The target is a Roadblock/LAMTOR2 domain-containing protein from Archaea.

Target sequence: MIDMDEIIAYKLANDVAAMENVLACYILEDGEVIHVEEKKDFNDMAVISTALIAELCEEYESARLKFSSFKAVIVRYGDSDVVIFFEKNTPYATVISGVMEIISEVSL

Starting minibinder sequence: NKEYEIPEIIVNPKGKPPEKYNAKEIGDVLLRMVKKAKKAGKEEKAQRIMRLAIKILSQQPGAEEFMKKLKKILAE

Here is the predicted structure of the unmutated complex.
């Protein structure tokens, strides 16, 4: 049996990962990956980065992380974290705007 | 080796201004996370966090002292 959150996670991750310059999209619940669409493996980074943000800030809406070779965004969606890894030359605003549009669409 | 250097981190707390964190703050939190994971008996998680912490902080001044703290935590 696939519950409603799993269906939403599949569509959300697929749509986000299809965005230009996105390298991976991880959906996490309670610190665990429940779905991933990726071109490159960021599993450890997704899990640890999310836990790190949660330790730094008890209640967050989003986080932006700039690494030497790529960037990441974490967006809260209900009780889940949407973790997006993307090309360094892509503005955060472009990725955040795209993700928020997709979240709006799947929430309907 | 530089691919996983210390990230620049900005967090948007709910209903509050954005907060930026420096390398030392990130490192200190990572140490706490390793300690918490070991205390909870989650050795695999602790090792994953330690590997990231080493990558992030190995190039910082004072990394030697940080590595001492990590080794002590893992020996407990």

All structures here were predicted, and every statement about binding was computed from them rather than measured.

The first variant carried Leu52→Asn in the binder's second helix and was predicted to bind more tightly than the starting design. Both side chains rested against target Met45 and Ile48, so the local contacts did not explain the gain. Elsewhere, binder Glu3 and Glu5 formed new backbone hydrogen bonds with the target's Ser68–Ser69 loop, which may have outweighed losses such as the salt bridge from binder Arg48 to target Asp44. This variant became the template, the base for further swaps and comparisons.

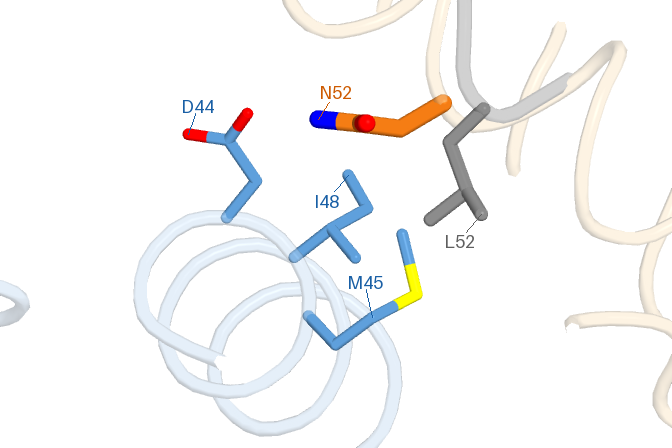
Binder Leu52→Asn, with the old side chain in gray, the new one in orange, and target Asp44, Met45 and Ile48 in blue. Only one of the repeated predictions is pictured each time, with dashes for its possible hydrogen bonds; the description keeps to bonds found in a majority of the models.

With Tyr4→Phe, in the binder's N-terminal loop, predicted affinity fell sharply. The tyrosine had lain against target Met45 and Phe70, whereas phenylalanine found no stable partner, and neighboring binder Glu3 lost its salt bridge to target Lys40. The two side chains differ only by a hydroxyl, which may have helped seat the loop.

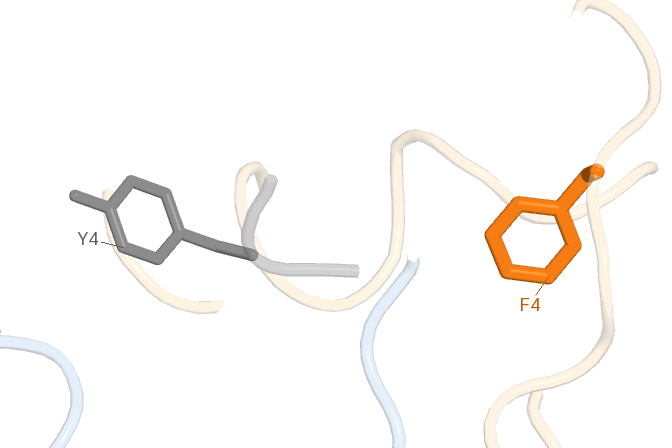
Binder Tyr4→Phe, with the old binder superimposed on the new pose.

Glu3→His, in the same loop, was expected to give a much weaker binder. Glutamate had paired with target Lys40, made backbone hydrogen bonds to Ser68 and Ser69, and touched Phe70. Histidine kept none of these contacts, plausibly because it lacks the negative charge that attracts lysine.

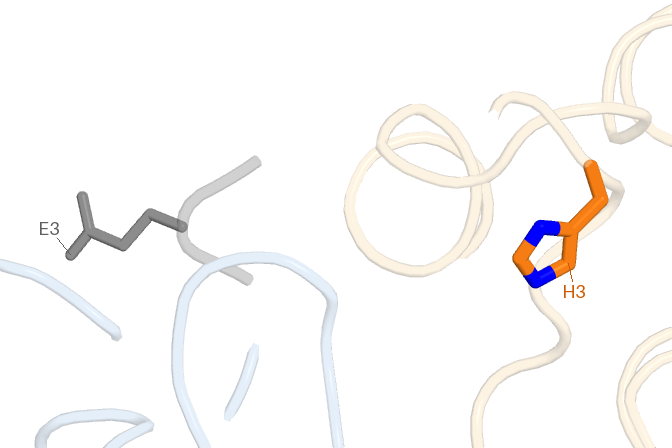
Binder Glu3→His, with the old binder overlaid on the new pose.

For Glu3→Gln, predicted affinity was far lower than the template's. Glutamine has nearly the shape of glutamate but is neutral, and it held on to neither Lys40 nor any other target residue. That suggested that the charge itself helped tether the loop.

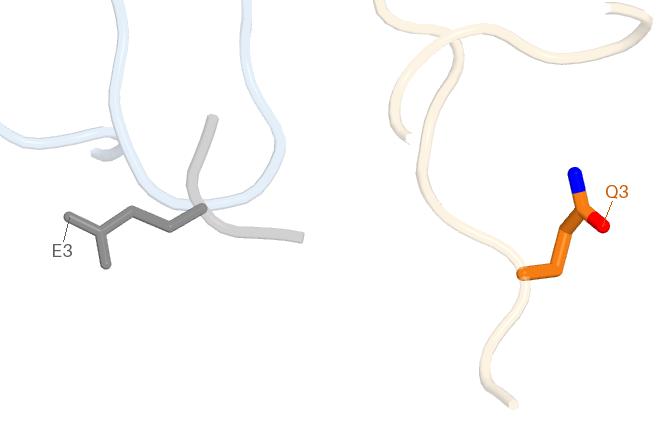
Binder Glu3→Gln, with the old binder aligned to the new pose.

The Leu30→Met variant, altered in the binder's first helix, was predicted to bind much more weakly. Leucine had spanned Ile48 and Leu52 on the target's helix, while methionine reached only Leu52. The bridge from binder Glu3 to target Lys40 also disappeared. A branched side chain may fill this hydrophobic patch better than a flexible, linear one.

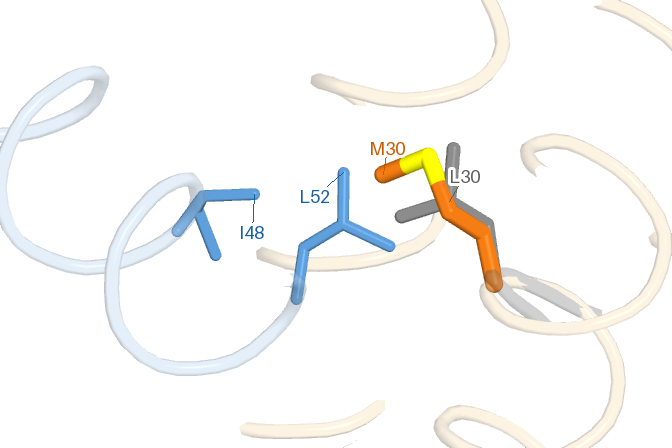
Binder Leu30→Met beside target Ile48 and Leu52.

Tyr4→Gln, in the N-terminal loop, was expected to hurt binding. Glutamine can form hydrogen bonds but has no ring to cover nonpolar surface, which probably accounted for the lost contacts with target Met45 and Phe70. Binder Arg48 regained its salt bridge to target Asp44, while binder Glu3 lost the one to target Lys40.

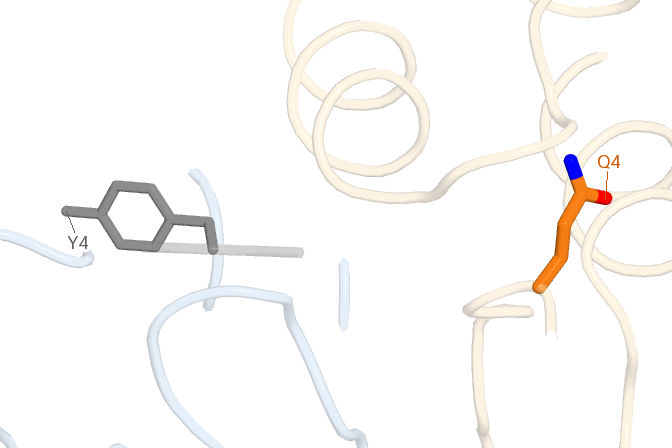
Binder Tyr4→Gln, with the old binder superimposed on the new pose.

Predicted affinity dropped steeply with Met33→Phe in the first helix. Phenylalanine touched the same target residues as methionine, Ala51, Leu52 and Glu55, so the cause was not evident locally. The rigid ring may have shifted the binder, since its Lys2 and Glu3 lost hydrogen bonds to target Ser68.

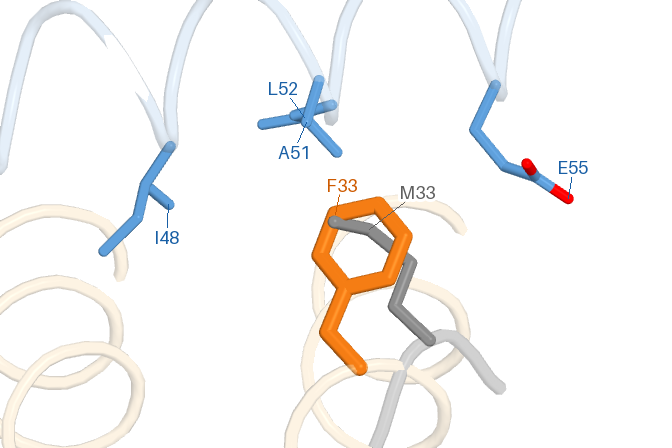
Binder Met33→Phe with target Ile48, Ala51, Leu52 and Glu55.

The variant with Tyr4→Trp was expected to be a weaker binder. Although aromatic, tryptophan did not take over the tyrosine's contacts with target Met45 and Phe70, and binder Asn52 also came away from Met45. A ring alone was apparently not enough, and the site seemed to suit tyrosine's particular size and polar tip.

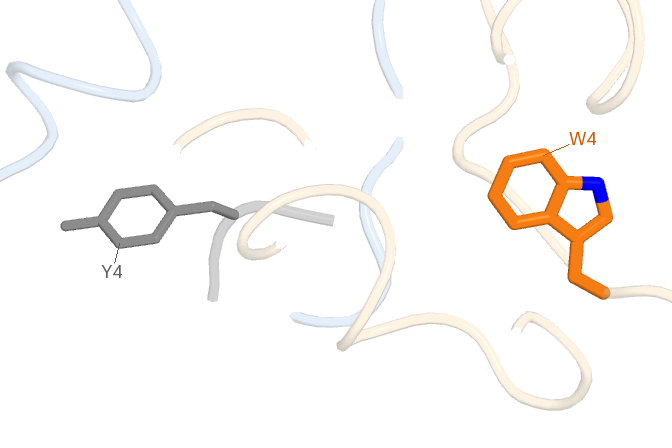
Binder Tyr4→Trp, with the old binder overlaid on the new pose.

Ile26→Met, in the first helix, lowered predicted affinity greatly. Either residue touched target Leu52, but binder Lys2 and Glu3 lost backbone hydrogen bonds to the target's Ser68–Ser69 loop. The longer side chain may have changed how the helix sat, with effects reaching the N-terminus.

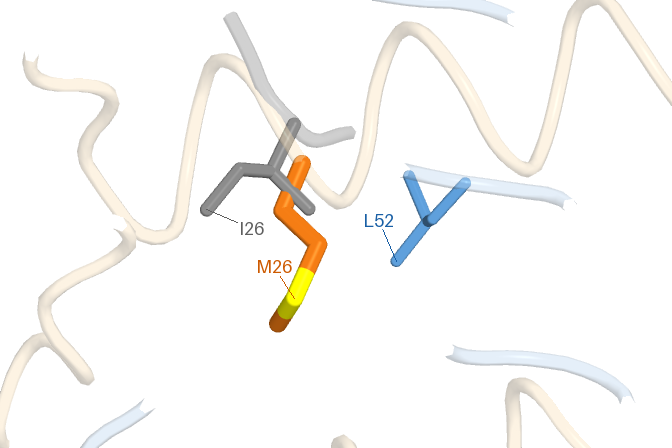
Binder Ile26→Met next to target Leu52.

With Ile26→Val, the design was predicted to bind more weakly. Valine is branched like isoleucine but one carbon smaller, and it still met target Leu52. Binder Glu3, however, lost its salt bridge and backbone pairing. The penalty was milder than methionine's, hinting that shape mattered here, though the local contacts did not distinguish the three residues.

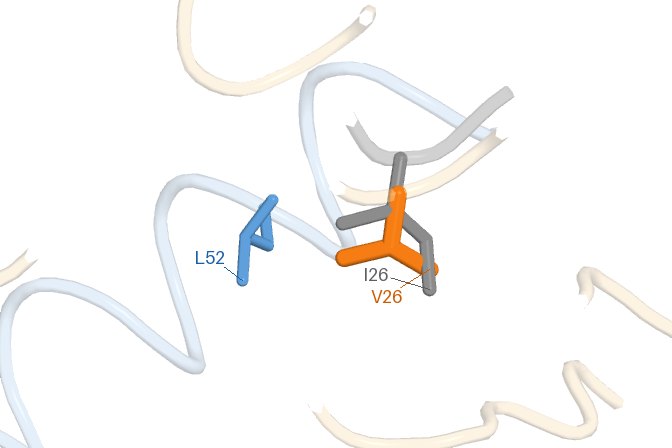
Binder Ile26→Val next to target Leu52.

With Ser58→Gly, in a loop after the second helix, predicted affinity rose. Neither residue had a lasting contact with the target, so any effect was presumably indirect, perhaps through glycine's greater backbone freedom. Binder Arg32 gained contact with target Glu55, while binder Ile26 left target Leu52 and binder Glu3 lost its backbone bond to target Ser68. This variant, carrying both Asn52 and Gly58, became the template.

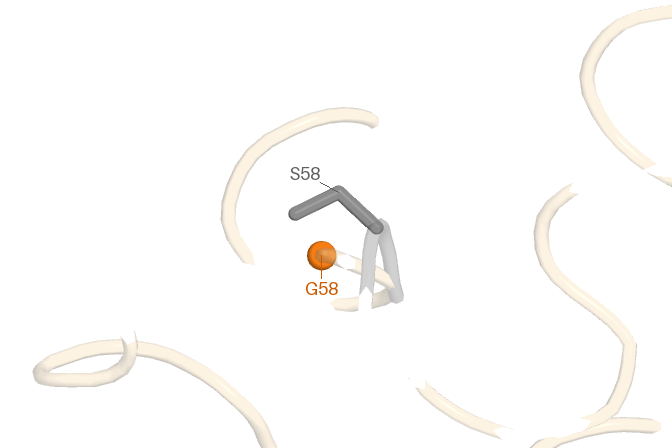
Close-up of the binder's Ser58→Gly swap.

Tyr4→Phe, repeated on the new template, was predicted to bind far more weakly. The contacts with target Met45 and Phe70 vanished again, and binder Glu3 let go of target Lys40 and Ser69. Seeing this in two backgrounds strengthened the inference that the hydroxyl helped position the loop, although no hydrogen bond from it to the target was identified.

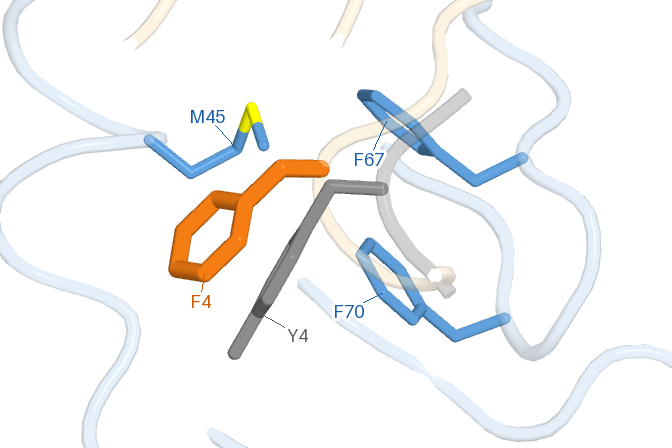
Binder Tyr4→Phe with target Met45, Phe67 and Phe70.

Gly15→Ser, in the loop after the binder's first strand, gave a lower predicted affinity. Both residues only grazed target Glu61. Farther away, binder Leu30 and Ile56 lost contact with target Ile48, while binder Arg48 gained polar contacts with target Asn43 and Asp44. Glycine may have allowed a turn that serine adopts less easily.

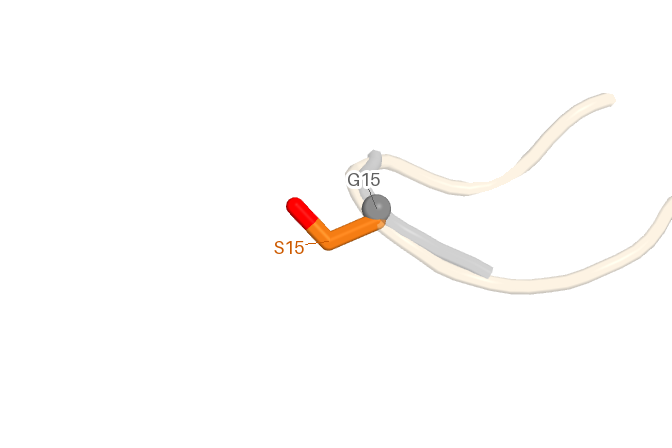
Close-up of the binder's Gly15→Ser swap.

In the first helix, Met33→Asp was expected to hurt binding badly. Methionine had covered target Ala51, Leu52 and Glu55. Aspartate reached only Glu55, giving up the hydrophobic contacts and bringing two negative charges together, a likely source of repulsion. Taken with the phenylalanine result, this pointed to a need for a side chain both nonpolar and flexible.

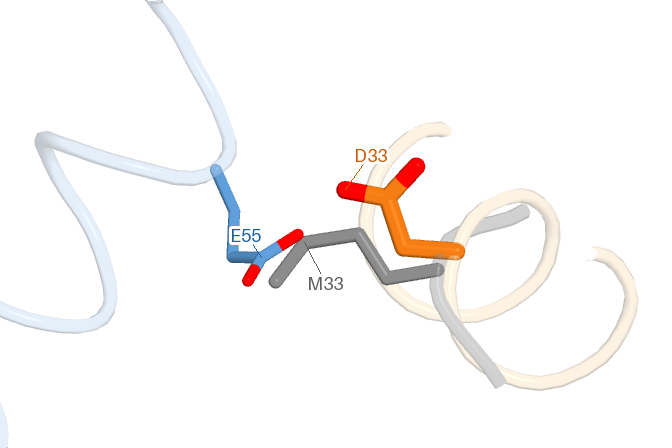
Binder Met33→Asp near target Glu55, with the old binder aligned to the new pose.

Lys36→Asn, farther along that helix, left predicted affinity essentially unchanged. Lysine's salt bridge to target Glu55 was lost, and asparagine made no steady contact in its place. The bridge seemed dispensable, perhaps because binder Arg32 also paired with Glu55. The swap was not carried forward.

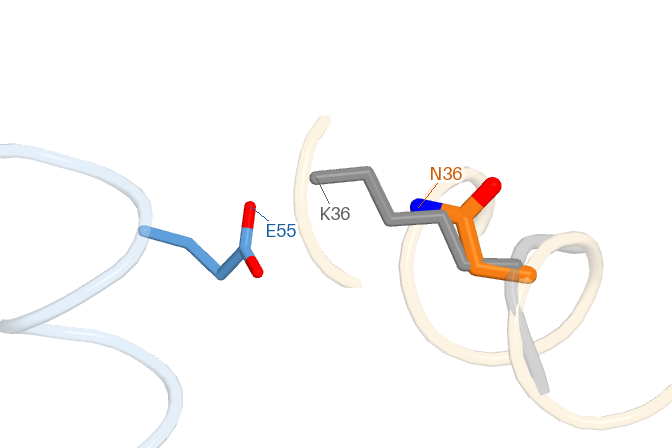
Binder Lys36→Asn with target Glu55.

The Glu3→Leu variant was expected to be a far weaker binder. Glutamate had bridged to target Lys40 and bonded to the backbone of Ser69, but leucine merely brushed Ser68. Binder Lys2 also lost its hydrogen bond to target Ser68. Hydrophobic bulk was apparently no substitute for the charge pair.

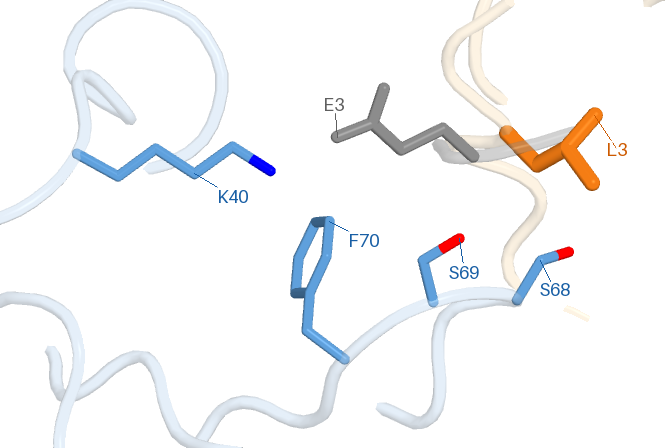
Binder Glu3→Leu with target Lys40, Ser68, Ser69 and Phe70.

Ile10→Ala, in the binder's first strand, brought a large fall in predicted affinity. The backbone hydrogen bond to target Arg64 survived, but alanine lacked isoleucine's side-chain contact with that residue. Arginine's long stem offers nonpolar surface, and covering it probably reinforced the pairing of the two strands. Alanine also favors strand conformations less than isoleucine does.

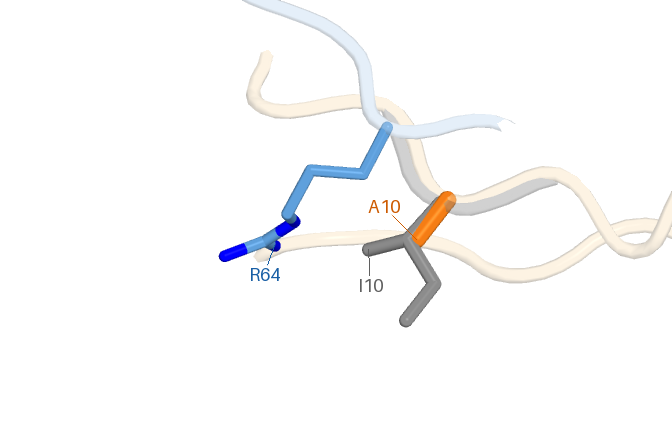
Binder Ile10→Ala beside target Arg64.

Predicted affinity was much lower with Tyr21→Met, in the second strand. Both side chains leaned on target Leu56, so the local contacts offered no clear explanation. Binder Glu3 lost its links to target Lys40 and Ser69, which raised the possibility that the ring had steadied the overall pose.

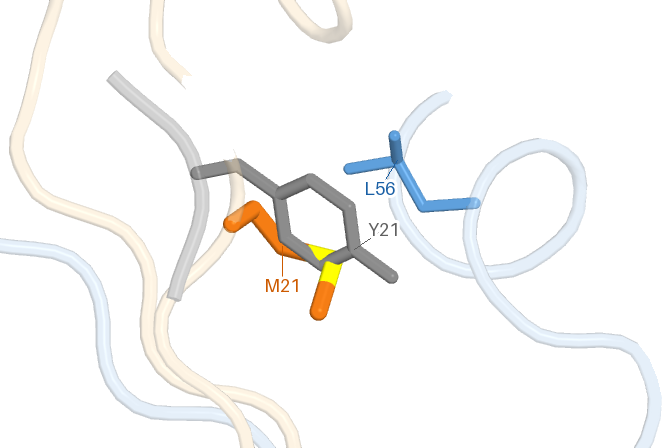
Binder Tyr21→Met beside target Leu56.

With Glu3→Ser, the design was predicted to bind much more weakly. Serine made a backbone hydrogen bond to target Ser68, but the Lys40 salt bridge and the Ser69 pairing were gone. Like histidine, glutamine and leucine, it offered no negative charge, the simplest explanation for all four results.

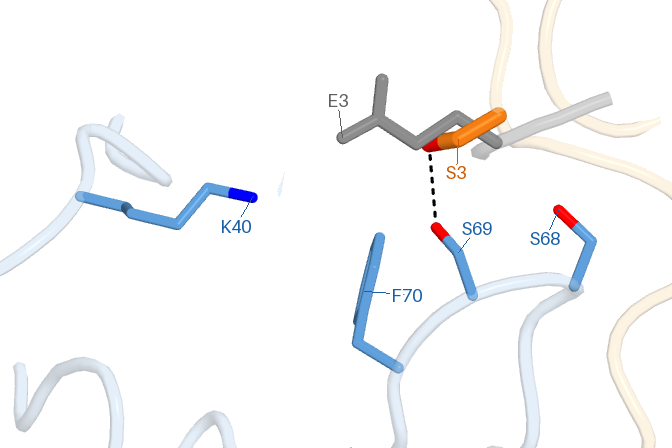
Binder Glu3→Ser with target Lys40, Ser68, Ser69 and Phe70.

The best design overall combined Leu52→Asn and Ser58→Gly. It was predicted to bind far more tightly than the starting design, and its interface was modelled with confidence.

Final sequence: NKEYEIPEIIVNPKGKPPEKYNAKEIGDVLLRMVKKAKKAGKEEKAQRIMRNAIKILGQQPGAEEFMKKLKKILAE

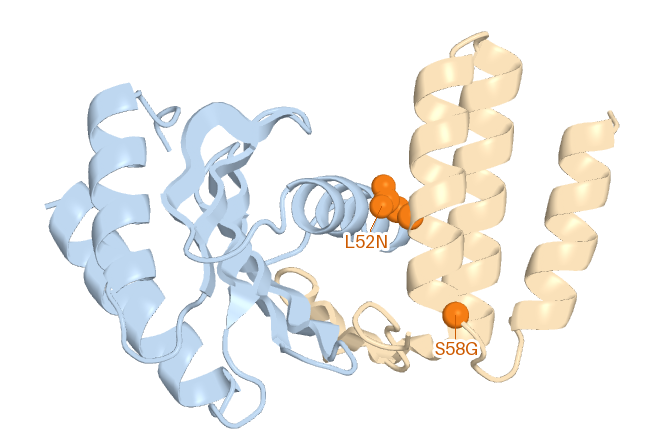
The final complex, with the target in pale blue, the binder in pale orange, and the changed binder residues Asn52 and Gly58 as orange spheres.

The predictions favored a binder that engaged three parts of this target. Near the target's loops, they favored glutamate at binder position 3, facing target Lys40, and tyrosine at position 4, against target Met45 and Phe70. Every replacement tried at either position lowered predicted affinity, even the closest chemical relatives, and this loop often lost contacts after swaps elsewhere. Along the target's Glu61–Lys66 strand, they favored backbone pairing with the binder's first strand, supported by isoleucine rather than alanine at binder position 10 to cover target Arg64.

On the target's helical face of Ile48, Leu52 and Leu56, the predictions favored closely fitted hydrophobic side chains: binder Tyr21, branched Ile26 and Leu30, and flexible Met33. Swaps to avoid there were methionine at binder positions 21, 26 or 30, and phenylalanine or an acid at 33, next to target Glu55. Binder position 36 tolerated the loss of its charge. The predicted gains came from asparagine at binder position 52 and glycine at 58, neither of which added a target contact of its own.